# Sequence changes in a nanobody against a bacterial DUF2185 domain-containing protein

Target, a DUF2185 domain-containing protein (possibly one domain of it): MNVDPNRKAYVCIHVFDNTRPINLVSRPDGDWCFLCGEEHDDDASQYRVVGIGHLFDRDNSLLELKDLQPDWEAERAAPRGAWLRTRCEFDD

Starting nanobody (VHH): EVQLVESGGGLVQPGRSLTLSCAASGFTDDILSMGWYRQAPGKQRELVAAIQARKTLYADSVKGRFTISRDNAKNSIYLQMNSLRPEDTALYYCAADLKYEPGLYWGQGTQVTVSS

The starting site centred on target strand residues K8 and Y10, met by the binder's CDR3 and by CDR1 and CDR2, respectively. CDR2 also reached target A44, Y47 and the acidic loops around D29 and D42. Numbering is sequential along each chain and follows no antibody scheme.

All structures and binding changes were predicted computationally, and none was confirmed by measurement. Each mutant was built on and compared with the parent, the best design up to that point. All changes were in the binder.

## Mutant 1: L32I+E101D

Binder L32 rested against target K8 and Y10, and the binder's E101 backbone hydrogen-bonded to that lysine. In this binder, L32I+E101D was predicted to reduce binding sharply, and the parent was kept. The mutant could not be placed reliably on the target, so contacts could not explain why two conservative changes cost so much.

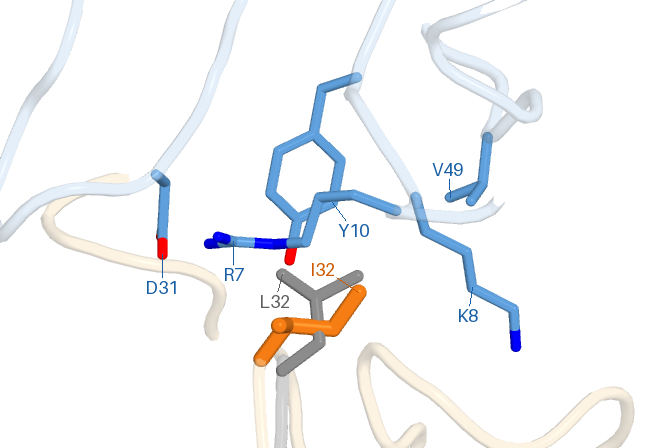
L32I laid onto the parent's pose near target K8, Y10 and V49, with the old side chain gray, the new one orange and target residues blue. The close-ups each come from a single predicted structure, whose polar contacts are dashed; the description keeps to bonds found in a majority of the models.

## Mutant 2: D30S+K55M

Binder D30 had no stable contact, while K55 grazed target D42 and Y47. Introduced into the binder, D30S+K55M improved the predicted affinity, and this became the parent. Binder M55 packed against target Y47, S30 stayed free, and L57 traded target D42, A44 and Y47 for Q46. Uncharged methionine plausibly suited the aromatic ring better, though neither change was tested alone.

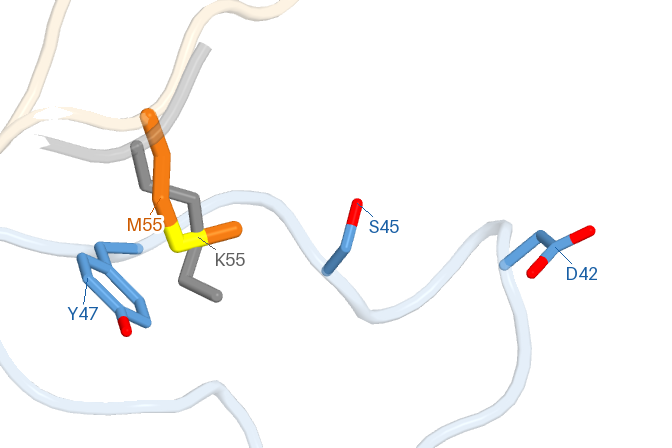
K55M beside target D42, S45 and Y47.

## Mutant 3: S33N

Binder S33, in CDR1, only just reached target Y10. Predicted consequence of S33N: strengthened binding. The change was carried forward. N33 hydrogen-bonded to target Y10, although binder D97 stopped packing against target K8. The longer amide side chain probably bridged a gap that serine could not.

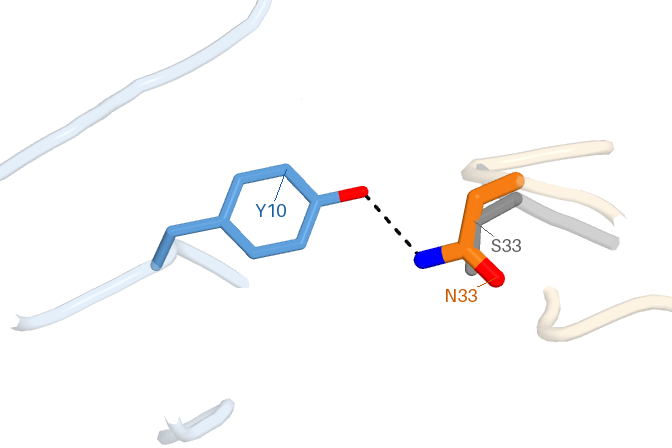
S33N beside target Y10.

## Mutant 4: N33G+I51F+Q52I

Binder N33 hydrogen-bonded to target Y10, and I51 made no lasting contact. Binder Q52 lay against target Y10 and Y47, bonding to the latter's backbone. In this binder, the three changes were predicted to reduce binding greatly and were dropped. Both hydrogen bonds vanished, a likely cause. G33 merely brushed target Y10, I52 packed only on that ring, and F51 found no partner.

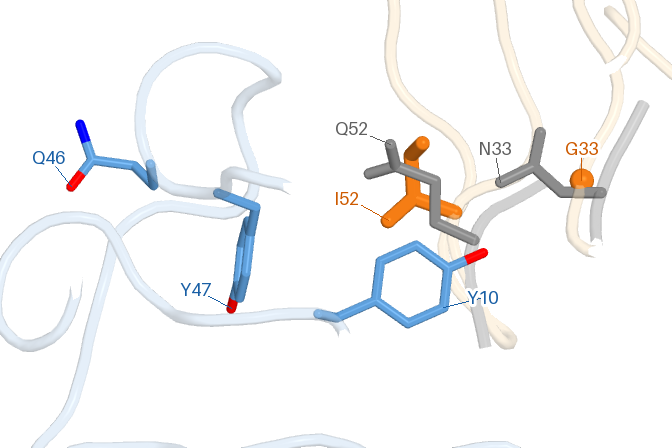
Q52I and N33G with target Y10, Q46 and Y47.

## Mutant 5: D29S+Q52I+Y58Q

Binder Q52 engaged target Y10 and Y47, whereas binder D29 and Y58 had no steady partners in this parent. Introduced together, the changes lowered the computed affinity, and the parent stayed. Binder Q58 gained a backbone bond with target A44 and L57 reached target D43, but I52 kept only target Y10 and S29 remained free. Losing the hold on target Y47 may have outweighed the gains.

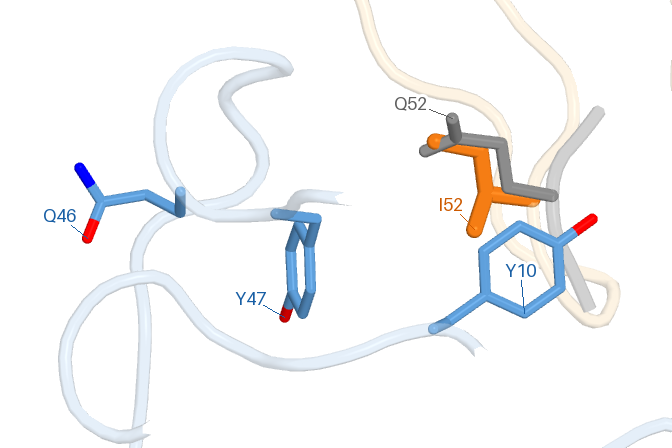
Q52I with target Y10, Q46 and Y47.

## Mutant 6: Q52I+T56P+Y58Q

Of these three CDR2 residues, only Q52 consistently touched the target, at Y10 and Y47. Predicted consequence of Q52I+T56P+Y58Q: strengthened binding. This became the parent.

I52 now packed against target Y10, A44 and Y47. The backbones of binder Q58 and D60 bonded to target A44 and D43, respectively, while binder L32 and K99 lost packing on target K8 and R7. P56 made no stable contact, but proline restricts the backbone and may have shaped CDR2 to seat I52. Mutant 5 also differed by carrying D29S, so the comparison did not isolate proline.

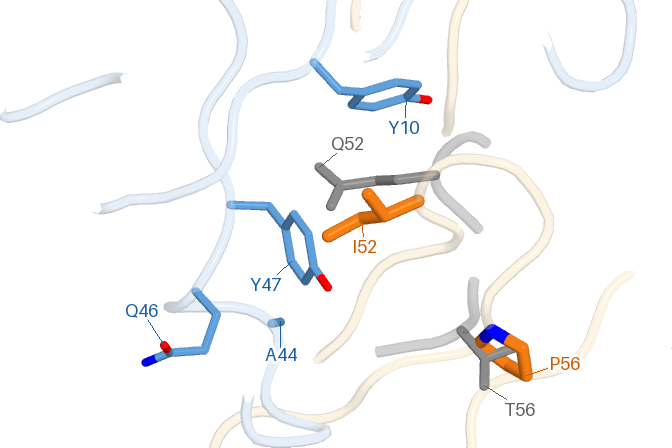
Q52I and T56P with target Y10, A44, Q46 and Y47.

## Mutant 7: L32V+L57F+G103L

Binder L32 touched target Y10 and V49, L57 lay across target D42, D43, A44 and Y47, and the G103 backbone bonded to target K8. In this binder, the combination was predicted to reduce binding severely and was discarded. No dependable pose emerged. All three new residues were nonpolar, so shape was a likelier problem than polarity.

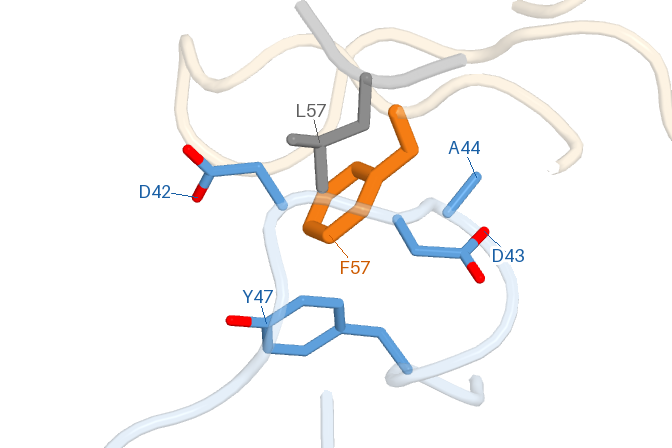
L57F laid onto the parent's pose near target D42, D43, A44 and Y47.

## Mutant 8: I52W+D97Y+G103K

Binder I52 sat among target Y10, A44 and Y47. Binder D97 touched target V49 and formed a salt bridge with target K8, which the G103 backbone also bound. Introduced into the binder, these changes badly compromised the predicted affinity, leaving the parent in place. The modelled complex was too uncertain to read. Crowding by tryptophan, removal of the acid and a positive charge near target K8 were all plausible causes.

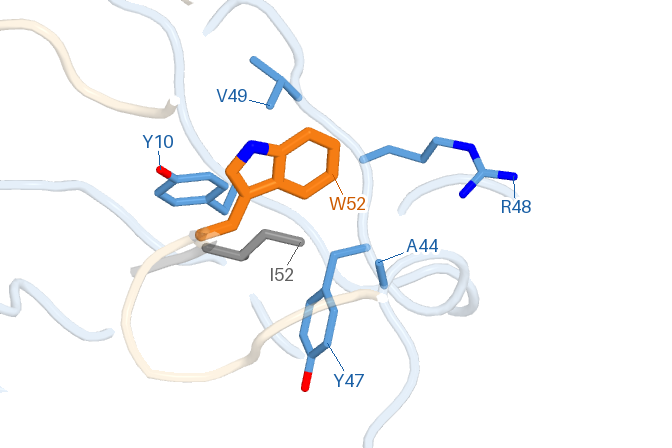
I52W laid onto the parent's pose near target Y10, A44 and Y47.

## Mutant 9: Y100P

Binder Y100, in CDR3, leaned on target D4 and R7. Predicted consequence of Y100P: greatly weakened binding. The parent was retained. No reliable binding geometry was found. Proline removes both the aromatic ring and a backbone NH, and may have distorted the loop holding target K8.

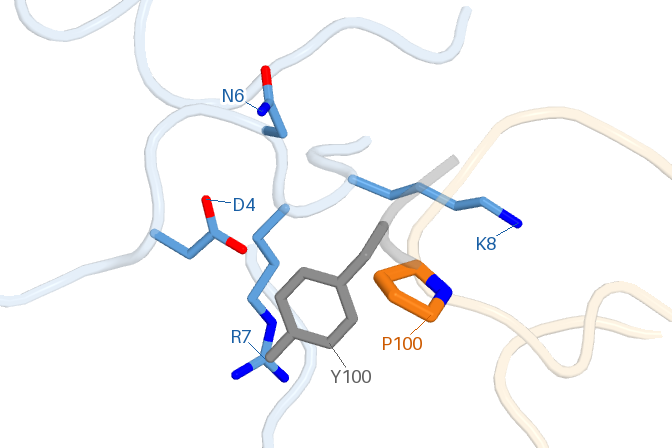
Y100P with target D4, N6, R7 and K8.

## Mutant 10: N33S+Q58Y

Binder N33 packed against and hydrogen-bonded to target Y10, and Q58 shared a backbone bond with target A44. In this binder, restoring both starting residues was predicted to reduce binding markedly, and neither was kept. S33 retained packing but lost the hydrogen bond, and binder I52 left target A44 and Y47. These losses probably outweighed the extra backbone bond from Y58 to target D42.

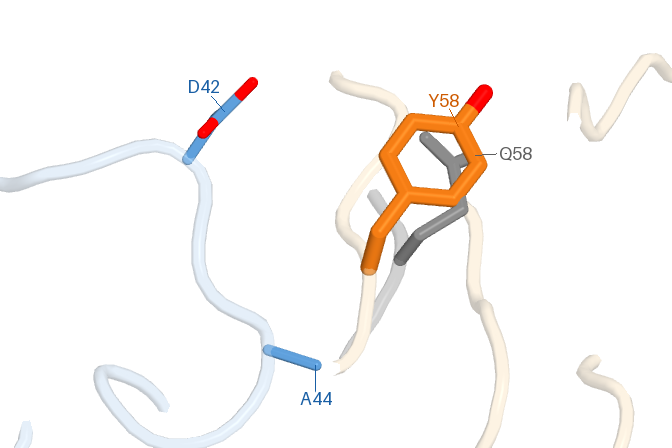
Q58Y with target D42 and A44.

## Mutant 11: Q58K+D97E+K99Y

Binder Q58 and K99 made backbone bonds with target A44 and K8, respectively, and D97 paired with target K8 and touched V49. Introduced together, the changes gave a far lower predicted affinity and were rejected. Those interactions survived, K58 added a backbone bond with target D42, and Y99 reached target R7 and D31. Binder L32, N33 and I52 each lost some packing, but the contacts did not clearly explain so large a drop.

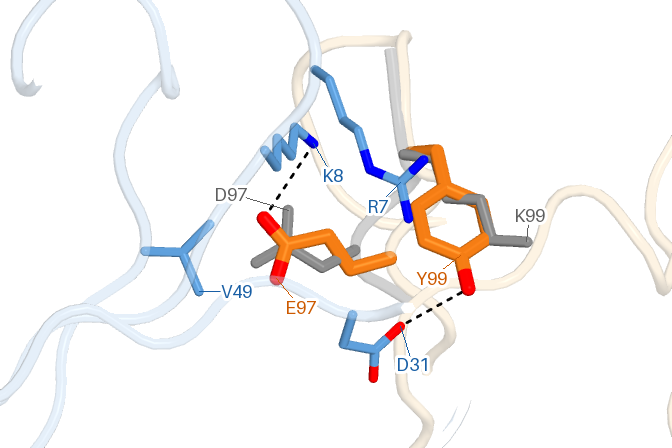
K99Y and D97E with target R7, K8, D31 and V49.

## Mutant 12: A59F+Y100K+E101W

Binder A59 skimmed target D43 and A44, Y100 rested on target D4 and R7, and the E101 backbone bonded to target K8. Predicted consequence of the three changes: much weaker binding. The parent stood. F59 packed on target A44 and K100 formed a salt bridge with target D4, but W101 lost the backbone bond. The pose shifted and binder L32, N33 and L47 lost packing, perhaps to accommodate the added bulk.

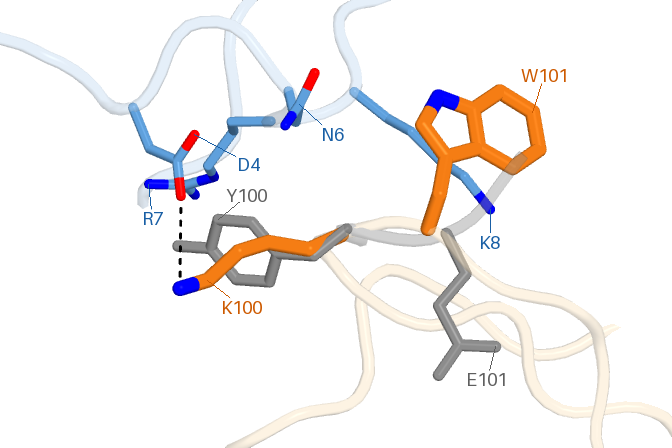
Y100K and E101W with target D4, N6, R7 and K8.

## Mutant 13: K99Y

Binder K99 met target K8 backbone to backbone. In this binder, K99Y was predicted to leave binding about the same, and it was not adopted. Y99 kept that bond, packed against target R7 and D31, and hydrogen-bonded to the latter. The extra contacts brought no clear benefit, suggesting that the backbone mattered most here. This also pointed to Q58K, D97E or their combination with K99Y as the trouble in mutant 11.

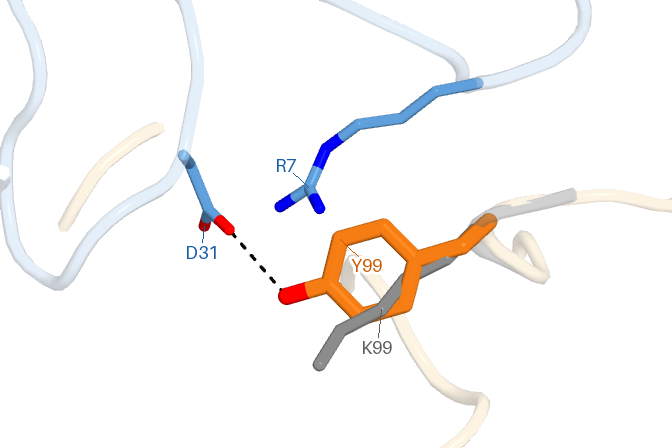
K99Y with target R7 and D31.

## Mutant 14: N33S+I52Q+Q58Y

Binder N33 bonded to target Y10, I52 touched target Y10, A44 and Y47, and Q58 bonded to the target A44 backbone. Introduced into the binder, these reversions compromised the predicted affinity and were set aside. S33 hardly reached target Y10, and Q52 packed on that ring alone. New salt bridges from binder K63 to target D41 and D42 apparently did not compensate. The drop was milder than in mutant 10, suggesting that the value of I52 depended on its neighbours.

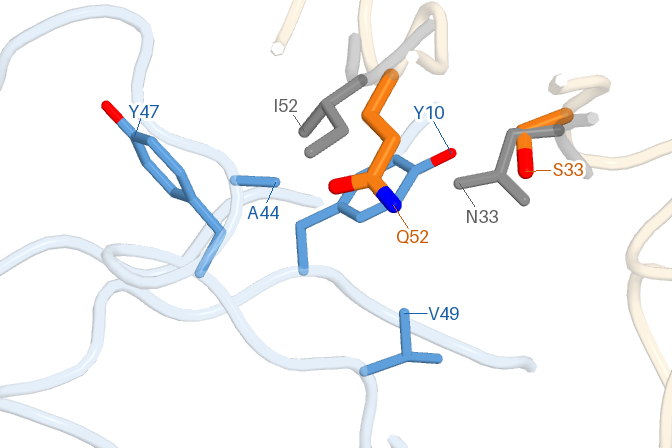
I52Q and N33S with target Y10, A44, Y47 and V49.

## Mutant 15: L32R+Q58Y+G103E

Binder L32 lay on target Y10 and V49, while the Q58 and G103 backbones bonded to target A44 and K8, respectively. Predicted consequence of L32R+Q58Y+G103E: severely weakened binding. The parent was unchanged. No trustworthy pose was obtained. Arginine may have suited the largely nonpolar patch poorly, though either other change could have been responsible.

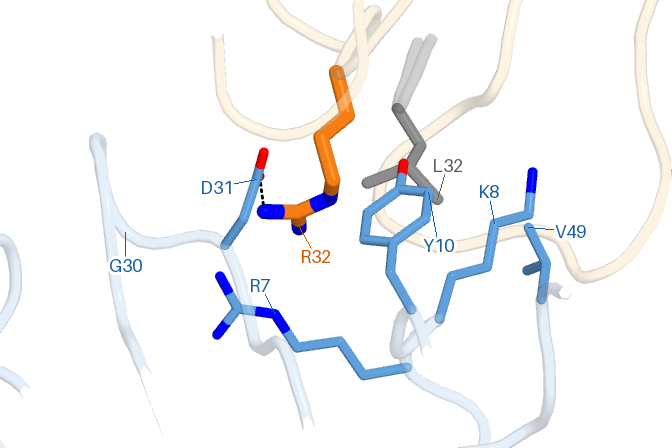
L32R laid onto the parent's pose near target K8, Y10, D31 and V49.

## Mutant 16: L32I+Q58Y+G103E

Again, binder L32 touched target Y10 and V49, Q58 bonded to target A44, and G103 to target K8. In this binder, the set was predicted to reduce binding steeply and was not kept. Its placement was also uncertain. Keeping position 32 hydrophobic brought no rescue, so arginine's charge was unlikely to be the whole explanation for mutant 15.

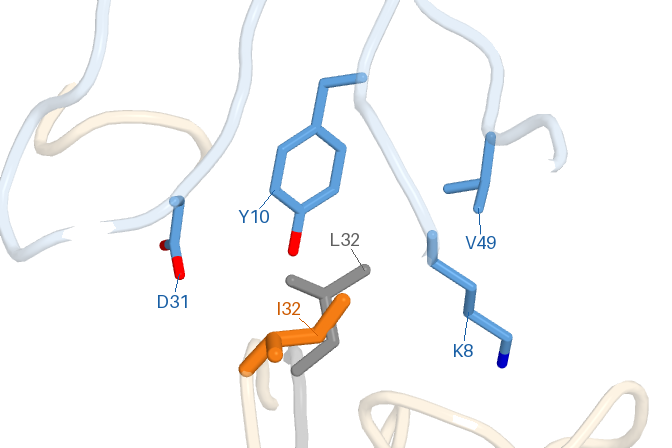
L32I laid onto the parent's pose near target K8, Y10, D31 and V49.

## Mutant 17: R54H+G103A

Binder R54, in CDR2, formed salt bridges with target D29 and D92 and packed on target F90. The G103 backbone bonded to target K8. Introduced into the binder, R54H+G103A lowered the expected affinity, and the parent remained. H54 kept only packing against target D29, and A103 had no stable contact. Shorter, mostly neutral histidine probably could not span the two acids, and alanine may have altered the CDR3 backbone.

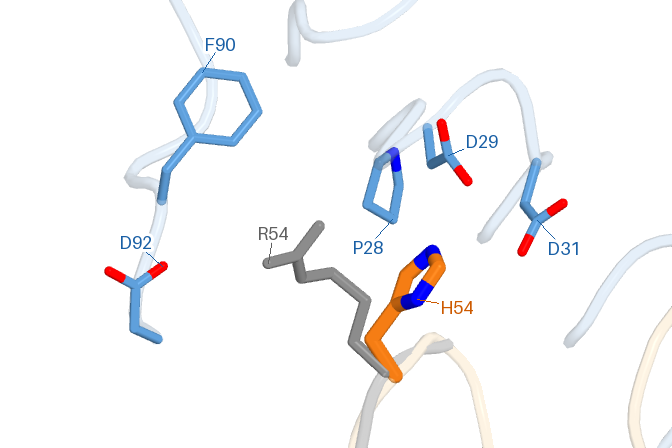
R54H with target D29, F90 and D92.

## Mutant 18: L32F+N33I

Binder L32 packed against target Y10 and V49, and N33 touched and hydrogen-bonded to that tyrosine. Predicted consequence of L32F+N33I: far weaker binding. Neither change was retained. F32 spread over target K8, A9, Y10, D31 and V49, but I33 kept only packing, and binder L47, I52 and Q58 all lost their contacts with target A44. A bulkier CDR1 may have tilted the binder away from that helical residue.

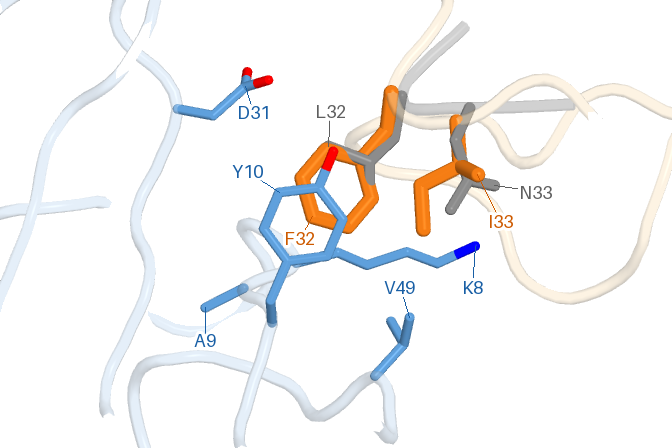
L32F and N33I with target K8, A9, Y10, D31 and V49.

## The resulting design

Mutant 6 was the best overall, carrying D30S+S33N+Q52I+K55M+T56P+Y58Q. It was predicted to bind far better than the starting nanobody, with moderate confidence in the modelled interface.

Final sequence: EVQLVESGGGLVQPGRSLTLSCAASGFTDSILNMGWYRQAPGKQRELVAAIIARMPLQADSVKGRFTISRDNAKNSIYLQMNSLRPEDTALYYCAADLKYEPGLYWGQGTQVTVSS

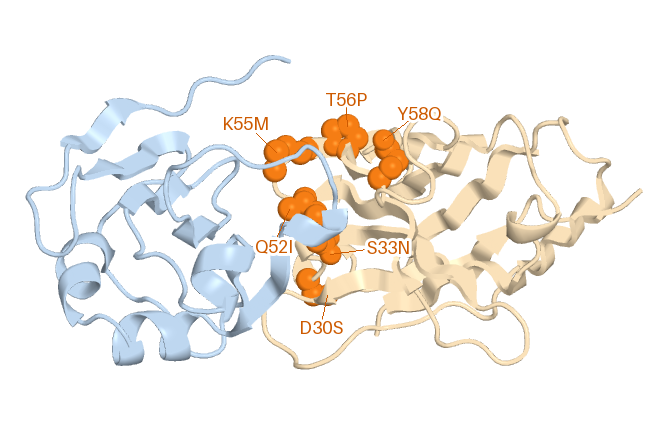
The whole final complex, with the target pale blue, the binder pale orange and side chains that differ from the start as orange spheres.

## What this target wanted from a binder

Around target Y10, A44, Y47 and V49, the predictions favored medium-sized hydrophobic side chains, namely binder L32, I52, M55 and L57, plus a hydrogen-bonding asparagine at 33. S33N was the only gain traced to a single change, and I52 was favored only alongside P56 and Q58.

At target K8, they favored an aspartate at binder position 97 and a CDR3 able to offer backbone bonds from 98, 99, 101 and 103. Position 99 accepted lysine or tyrosine. Binder Y100 covered target D4 and R7, and the long, positive R54 matched target D29 and D92.

The predictions argued against proline at binder position 100. Every mutant replacing L32, D97 or G103 also fared worse, though always with other changes present. Added bulk or extra contacts were no guarantee of better predicted binding, particularly when existing contacts with target Y10 and A44 were lost.